Side-chain changes in a minibinder against a DUF2237 family protein

The target is a protein of the DUF2237 family. Its site consists mostly of loops, rich in aromatic and aliphatic side chains, with contributions from a strand and a helix.

Target sequence: MRLIISLFLLFQLIQLIQSMQVKQALNVFSRPLQLCCNNPKTGFFRDGFCNTNALDAGRHLVCVKVTNDFLKFSKQRGNDLITPIPEYNFPGLKHGDCWCLCVLRWKEAFEAGKAPYINLEATHIKTLEYVKLEDLMKYDISKLPQFQQSINIMNDSL

The starting design is a helical minibinder of 64 residues: MLSDEEIFELFKYMGLKYGDPLALAMSAAIKEVGMDPQELYDVLSKDPIAKEMVKDARREVLGE

Here is the predicted structure of the unmutated complex.
């Protein structure tokens, strides 16, 4: 009983340490990083957060709502997010899906006029190492008129 | 035998160039073998999709 309780407490401590690390992940406003989405389950760790570590060399930091225009552009540039990959449990993205996007792929799309809009509260603070906050703010999805955002979802189907 | 540091440089090159396709492969590999760079490299080198990225990275980073 005492050994089982001690192992349980050790396990609980490990879980607490992991939880504290998640709380220390910050968004571009230096606030706690928010969930990007769970369907599809996105993020380098496939946990819905645009969090990162040293193995995430692509820096999948930017929580976006993808458009068909972006998806086609990004595929042409070598970042195919459309085609399903069953081996990786990836169903392919469609217009309106959220995704933790590689920061340099967002930057590439921004420079080409193809960038998708961003949920900045779910976008990791390390994004600022690559893109100015002022440029990210131009694509803040929360600032879009609700009518234009709804129209973009419905009409940007291709 | 590649050192861990050489493997991380390959991963850095691949992540910057290939983006999400590499990340999907890496996430699947981590689920299979954990986060050891040597084991991850071995899995990616044999993966039908990622192995071409590994070949490109070796050529560009290591001069092969």
């Amino acid at each position: 009983m005492r050994l089982i309780i001690s192992l349980f407490l050790l396990f609980q401590l490990i879980q607490l340490i992991q939880s504290m690390q998640v709380k220390q992940a910050l968004n571009v406003f230096s606030r706690p990083l928010q969930l990007c989405c769970n369907n599809p389950k996105t993020g380098f760790f496939r946990d819905g957060f645009c969090n990162t570590n040293a193995l995430d060399a692509g820096r999948h930091l930017v929580c976006v709502k993808v458009t068909n225009d972006f998806l086609k552009f990004s595929k042409q540039r070598g970042n195919d997010l459309i085609t399903p990959i069953p081996e990786y449990n990836f169903p392919g993205l469609k217009h309106g899906d959220c995704w933790c996007l590689c920061v340099l792929r967002w930057k590439e799309a921004f420079e080409a006029g193809k960038a998708p809009y961003i949920n900045l509260e779910a976008t990791h603070i390390k994004t600022l190492e690559y893109v100015k906050l002022e440029d990210l703010m131009k694509y803040d999805i929360s600032k879009l008129p609700q009518f234009q955002q709804s129209i973009n979802i419905m009409n940007d189907s291709l | 035998m590649l050192s861990d540091e050489e493997i991380f440089e390959l991963f850095k090159y691949m992540g910057l160039k290939y983006g999400d396709p590499l990340a999907l492969a890496m996430s699947a590999a981590i689920k299979e073998v954990g986060m050891d760079p040597q084991e991850l490299y071995d899995v990616l080198s044999k993966d039908p999709i990622a192995k071409e990225m590994v070949k490109d990275a070796r050529r560009e980073v290591l001069g092969e």

The binder's second helix supplies most of the interface. Its D20 hydrogen bonds to target H60, N79 and W99, while L24 rests against target Y88, F90 and W99, and M26 and I30 meet target F44. Residues outside this helix gather around target L55. All structures and effects here come from computed, scored predictions, and none is confirmed by experiment.

The first variant combines G19T, P21L and M35E. In the starting design, loop residue G19 only grazes target H60, N79, C102 and R105, P21 in helix 2 lies against target N79, and loop residue M35 touches target L55. The variant comes out ahead in the prediction and becomes the running best, with all three mutations carried forward. T19 hydrogen bonds to target N79 and contacts target C102 and R105, L21 reaches target Y88, and E35 stays on target L55. Binder K17 loses its backbone hydrogen bond to target R105. Threonine plausibly fills space that glycine leaves empty, but no single mutation can be credited.

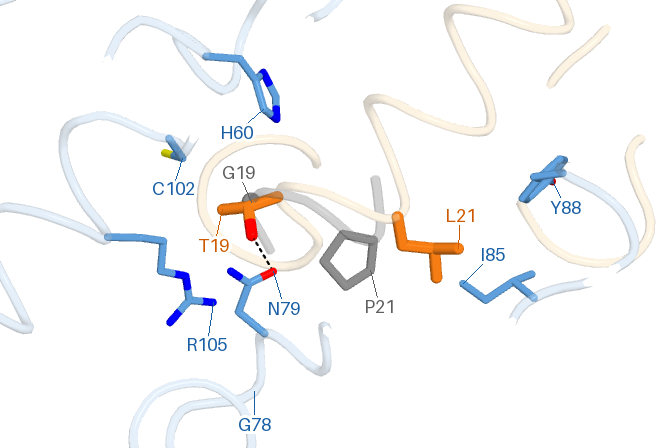
G19T and P21L are shown near target N79, Y88, C102 and R105, with old side chains gray, new ones orange and target residues blue. Each close-up shows one of several predicted models, with close polar atoms joined by dashes; the text counts only contacts that most of the models share.

T19S removes a methyl group from the threonine that contacts target N79, C102 and R105. It is inferior by the score, so threonine stays. Serine hydrogen bonds to both target N79 and R105, but no longer packs against the arginine, and binder L21 leaves target Y88. The methyl group's packing seems to be worth more than the added hydrogen bond.

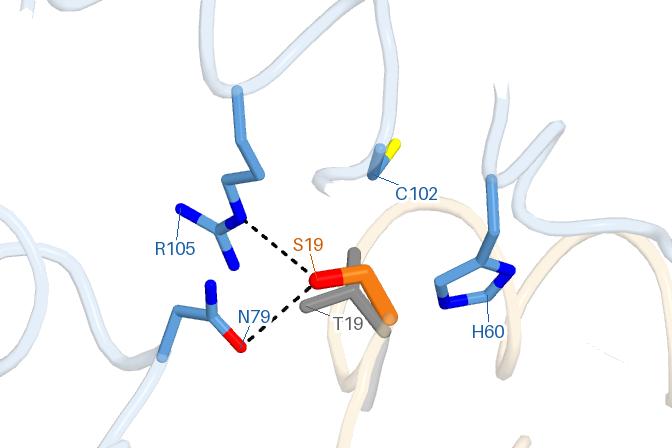
T19S is shown among target H60, N79, C102 and R105.

E35Y puts an aromatic ring in place of the loop glutamate touching target L55. The predicted effect is strongly negative, and no reliable binding arrangement emerges. Flexible methionine and glutamate both fit here, so a rigid ring may be too bulky.

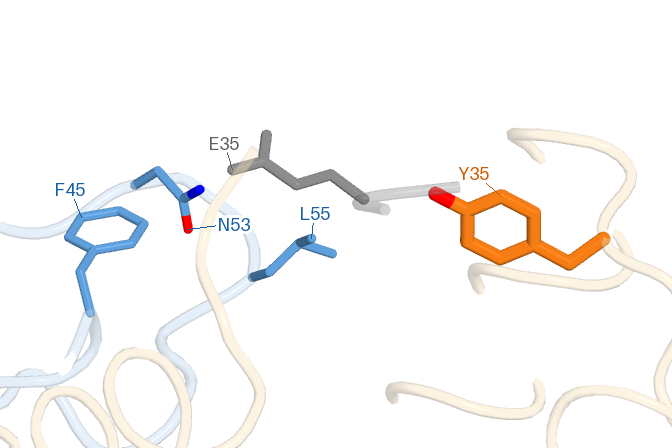
E35Y is overlaid on the earlier pose beside target F45, N53 and L55.

F11P, L21V and A25V together change a helix 1 contact with target L55 and helix 2 contacts with target Y88. The variant comes out far behind in the prediction, with its placement uncertain. Proline interrupts helical hydrogen bonding and valine is a poor helix former, so any of the three could disturb the fold.

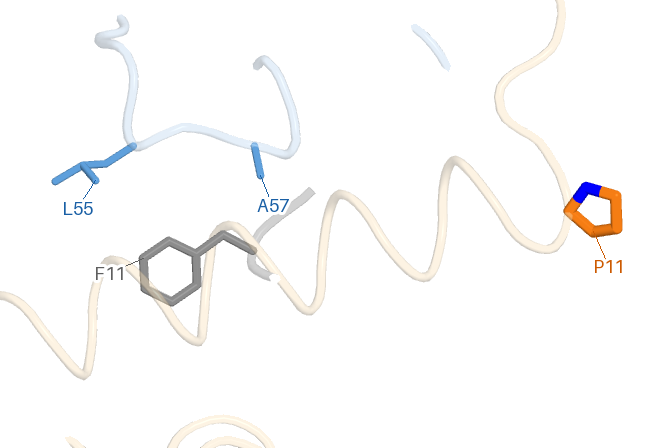
F11P is overlaid on the earlier pose near target L55 and A57.

The next variant carries F8I, K17D and A28L. In helix 1, F8 touches target L55 and K17 brushes target G78 and R105, while A28 in helix 2 skims target Y88. The set is computed to be highly unfavorable. Without a dependable model of the complex, the lost ring, reversed charge and added bulk remain equally possible causes.

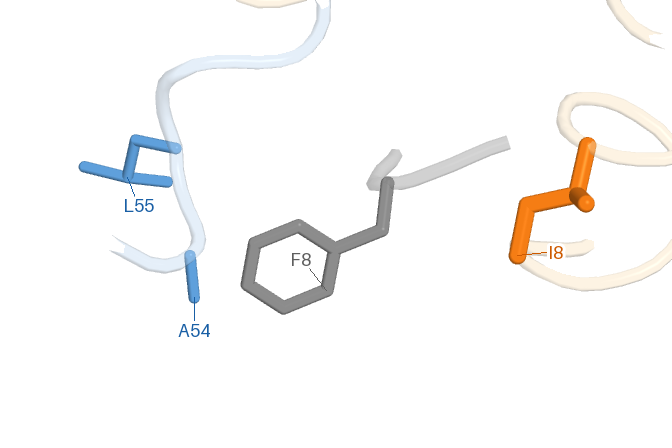
F8I is superimposed on the earlier pose beside target A54 and L55.

A23L enlarges the helix 2 alanine that sits against target H60. It is predicted to be severely deleterious, and the binder finds no clear seat. The helix probably lies too close to the target here to admit leucine.

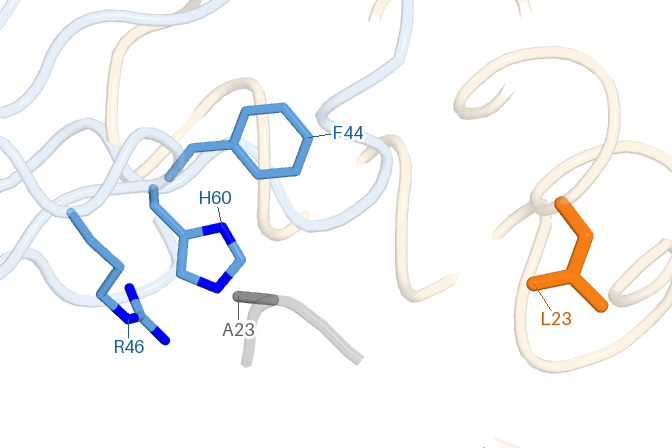
A23L is overlaid on the earlier pose near target F44, R46 and H60.

F11L exchanges the helix 1 ring beside target L55 for a smaller hydrophobic group. It is far inferior by the score and yields no trustworthy contacts. Hydrophobicity alone appears insufficient, perhaps because the ring also braces the binder's own helices.

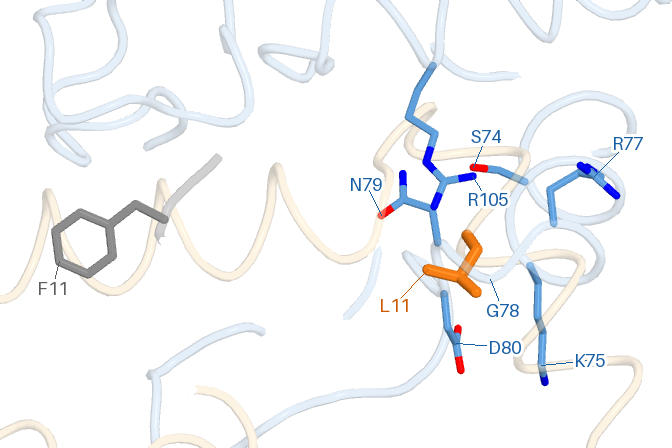
F11L is superimposed on the earlier pose, with target R77, G78, N79 and R105 drawn.

L40Q places a polar amide where a helix 3 leucine meets target L55. The predicted effect is large and negative, leaving the complex poorly defined. Glutamine is likely a poor substitute in a contact between two leucines.

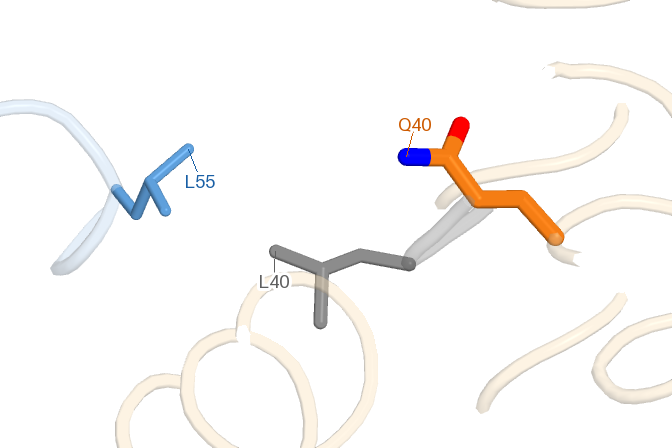
L40Q is overlaid on the earlier pose beside target L55.

L40D replaces that same partner of target L55 with a short, charged side chain. It comes out far behind in the prediction, again without a settled pose. Both substitutions suggest that this position needs a nonpolar residue, whether for the interface or for the fold.

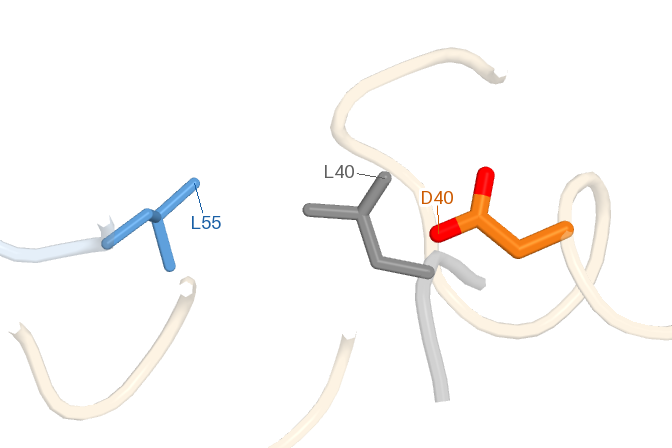
L40D is overlaid on the earlier pose beside target L55.

A25K lengthens the helix 2 alanine touching target Y88 and adds a positive charge. It is predicted to be neutral and is not kept. Lysine retains the tyrosine contact, and hydrogen bonds appear elsewhere to target R105 and H60, while binder L21, L24 and I49 each lose some packing. These shifts may cancel, and the position evidently has room for a flexible chain.

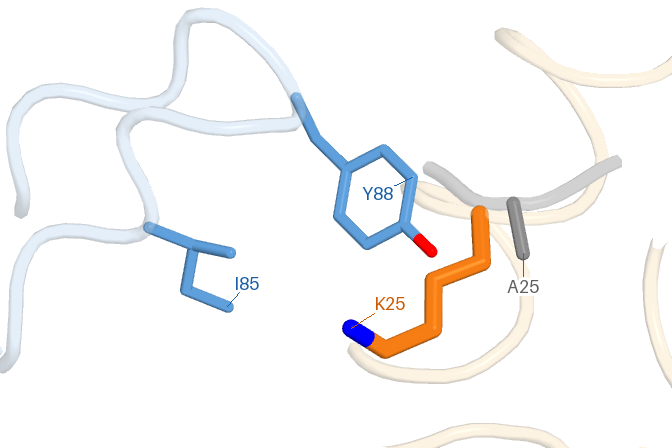
A25K is shown with target I85 and Y88.

A23F, L24V and S27Y all alter helix 2. A23 touches target H60, L24 contacts target R46, Y88 and F90, and S27 lies lightly against target F44, F45 and R46. The combination is computed to be very unfavorable and cannot be placed with confidence. Crowding at position 23 would agree with A23L, although the other mutations may contribute.

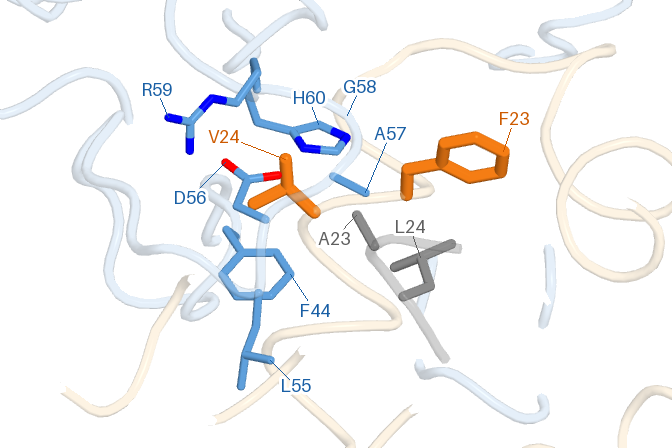
L24V and A23F are overlaid on the earlier pose, with target F44, L55 and H60 drawn.

F11Y, L24E and I49V span three helices. F11 meets target L55, L24 lies among target R46, Y88 and F90, and I49 in helix 4 touches target E87 and Y88. The variant is far inferior by the score, and its geometry is doubtful. Burying glutamate among aromatic rings is one plausible cost, but it is not tested alone.

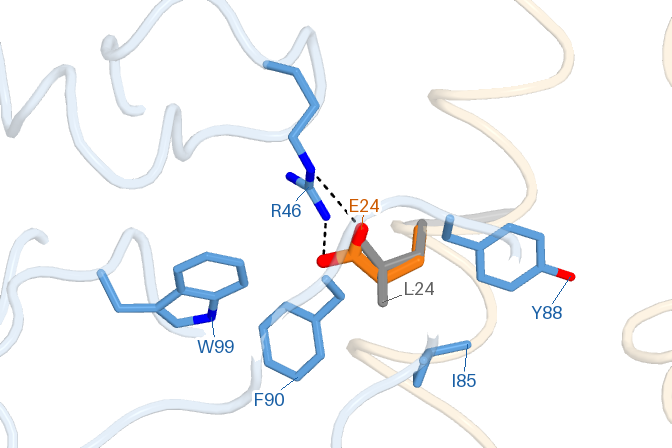
L24E is shown among target R46, Y88, F90 and W99.

P37D changes a helix 3 proline that has no consistent contact with the target. It is predicted to be strongly deleterious, with no well-defined complex. Contacts do not explain this, though the surroundings may disfavor a negative charge.

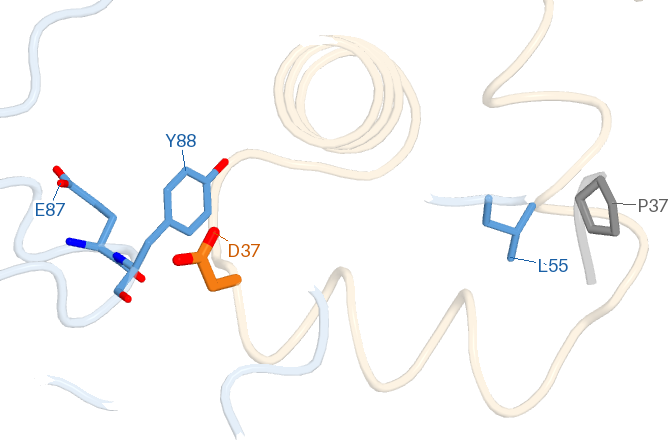
P37D is superimposed on the earlier pose, with target L55, E87 and Y88 drawn.

I49K brings a positive charge to the helix 4 position against target E87 and Y88. The predicted effect is sharply negative, and the pose becomes unreliable. Although lysine could in principle pair with the glutamate, isoleucine's compact nonpolar shape probably matters more.

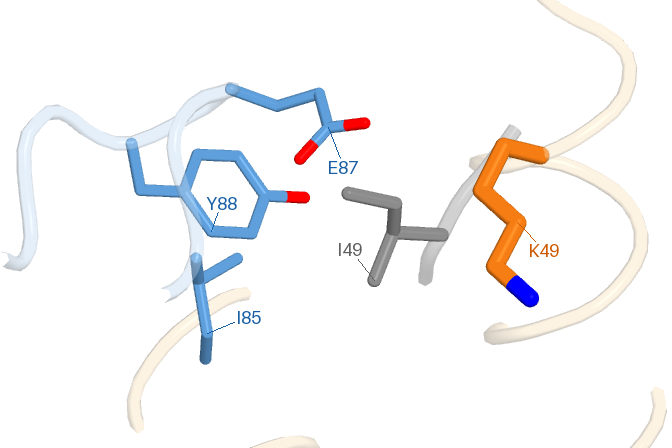
I49K is overlaid on the earlier pose near target I85, E87 and Y88.

K17N, A23Q and S27D come next. K17 brushes target G78 and R105, A23 rests on target H60, and S27 skims the target loop from F44 to R46. The variant comes out far behind in the prediction, with no credible arrangement on the target. Position 23 again grows, which may be part of the cause.

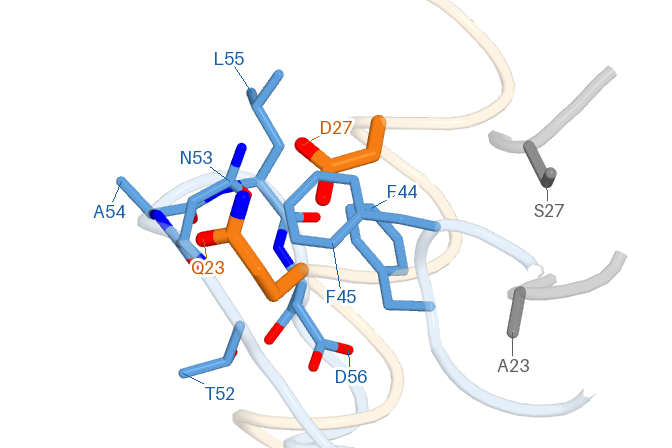
A23Q and S27D are overlaid on the earlier pose, with target F44, F45, N53 and L55 drawn.

P37L puts leucine at the helix 3 proline that lacks a regular target partner. It is computed to be highly favorable and gives the new running best. L37 itself only grazes target L55. Elsewhere, binder T19 gains a hydrogen bond to target R105, D20 packs against target N79, and A23 reaches target F44. Binder F8 and F11 leave target L55, and L21 leaves target Y88. Given P37D, removing proline is not enough, so a nonpolar side chain may help by adjusting how the helices sit.

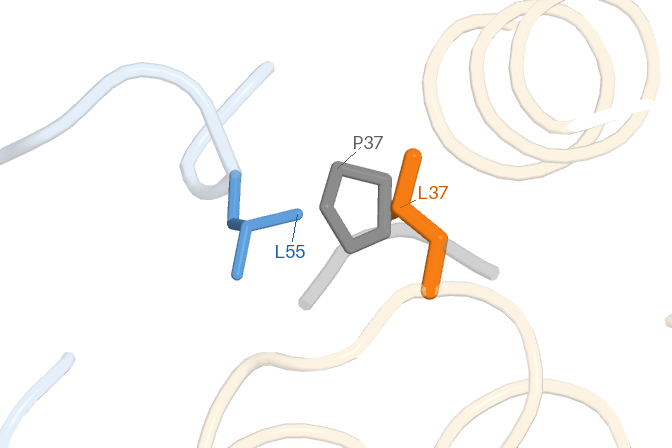
P37L is shown beside target L55.

On this background, D20M, A25L and A50P are made together. In helix 2, D20 hydrogen bonds to target H60, N79 and W99 and A25 touches target Y88, which A50 in helix 4 only brushes. The variant is far inferior by the score, and its position on the target is unresolved. Methionine cannot reproduce the aspartate's hydrogen bonds and proline may distort helix 4, but the effects cannot be separated.

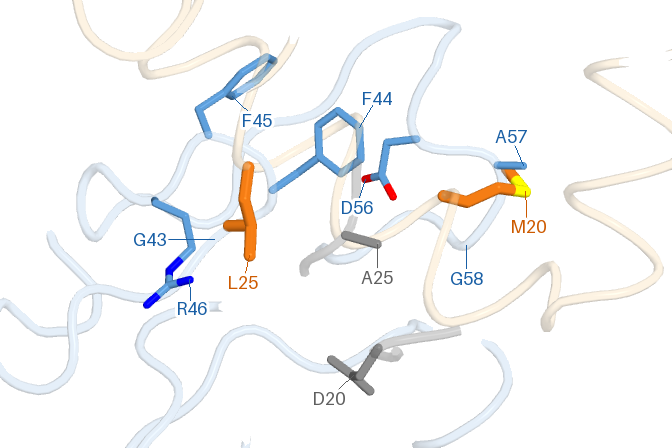
D20M and A25L are superimposed on the earlier pose, with target F44, F45 and R46 drawn.

L22M alters a helix 2 leucine that makes no persistent target contact. It is predicted to be beneficial and joins the running best. Methionine also stays clear of the target, yet binder A28 now packs against target Y88, I30 reaches target L55, and E35 hydrogen bonds to target N53, while binder S27 loses packing with target R46. The gain is presumably indirect, through repacking within the binder.

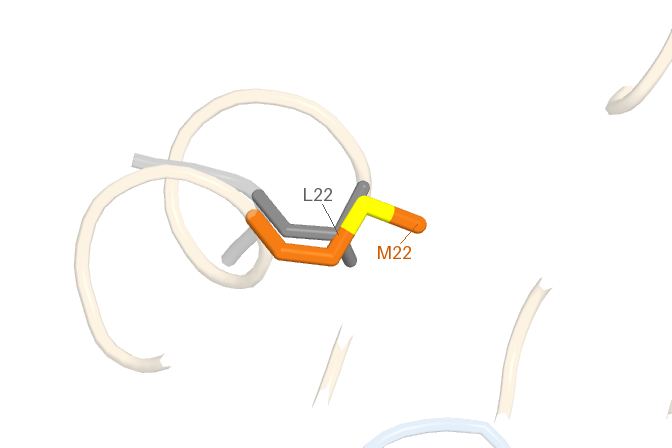
L22M is shown with no target residue near enough to draw.

D47V replaces the loop aspartate that both hydrogen bonds to and lies against target Y88. It comes out behind in the prediction, so aspartate stays. Valine makes only glancing contact with the tyrosine, and binder L40 loses target L55. The likely cost is that valine's side chain offers no hydrogen-bond partner.

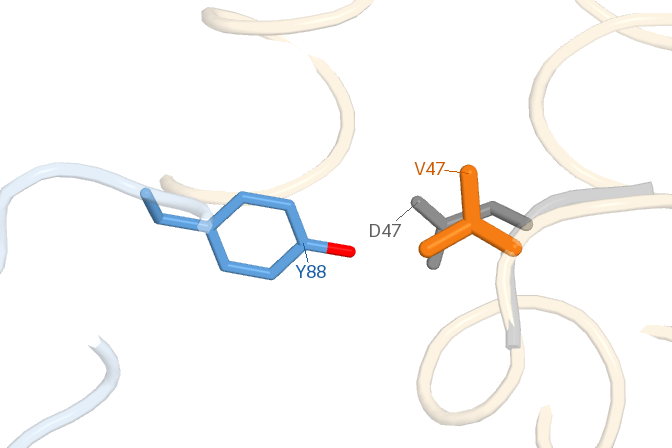
D47V is shown beside target Y88.

The overall best design carries G19T, P21L, L22M, M35E and P37L. It is far superior to the starting design by the score, and its interface is predicted with confidence.

Final sequence: MLSDEEIFELFKYMGLKYTDLMALAMSAAIKEVGEDLQELYDVLSKDPIAKEMVKDARREVLGE

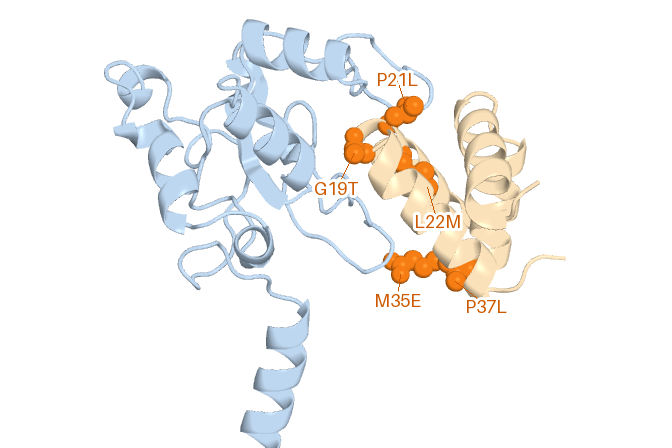
The whole final complex shows the target in pale blue, the binder in pale orange and the side chains that differ from the start as orange spheres.

Against this target, the predictions favor a closely seated second helix with polar anchors at one end. Binder T19 supplies hydrogen bonds and packing around target N79, C102 and R105, and D20 hydrogen bonds to target N79 and W99. Along the helix, the favored design keeps a small alanine at 23 against target F44 and H60, leucine at 24 among target Y88, F90 and W99, and M26, S27 and I30 around target F44. The case for D20, L24 and S27 rests on modelled contacts and combined mutations, and that for M26 and I30 on contacts alone.

Around target Y88, the predictions favor a hydrogen-bonding aspartate at binder position 47 and a nonpolar isoleucine at 49. Around target L55, they favor leucines at binder positions 37 and 40 and a flexible side chain at 35. They also prefer binder F11 and M22, which probably act through the fold. The changes to avoid are bulk at 23, an aromatic ring at 35, a polar residue at 40, an acid at 37, a base at 49, and trimming F11 or T19.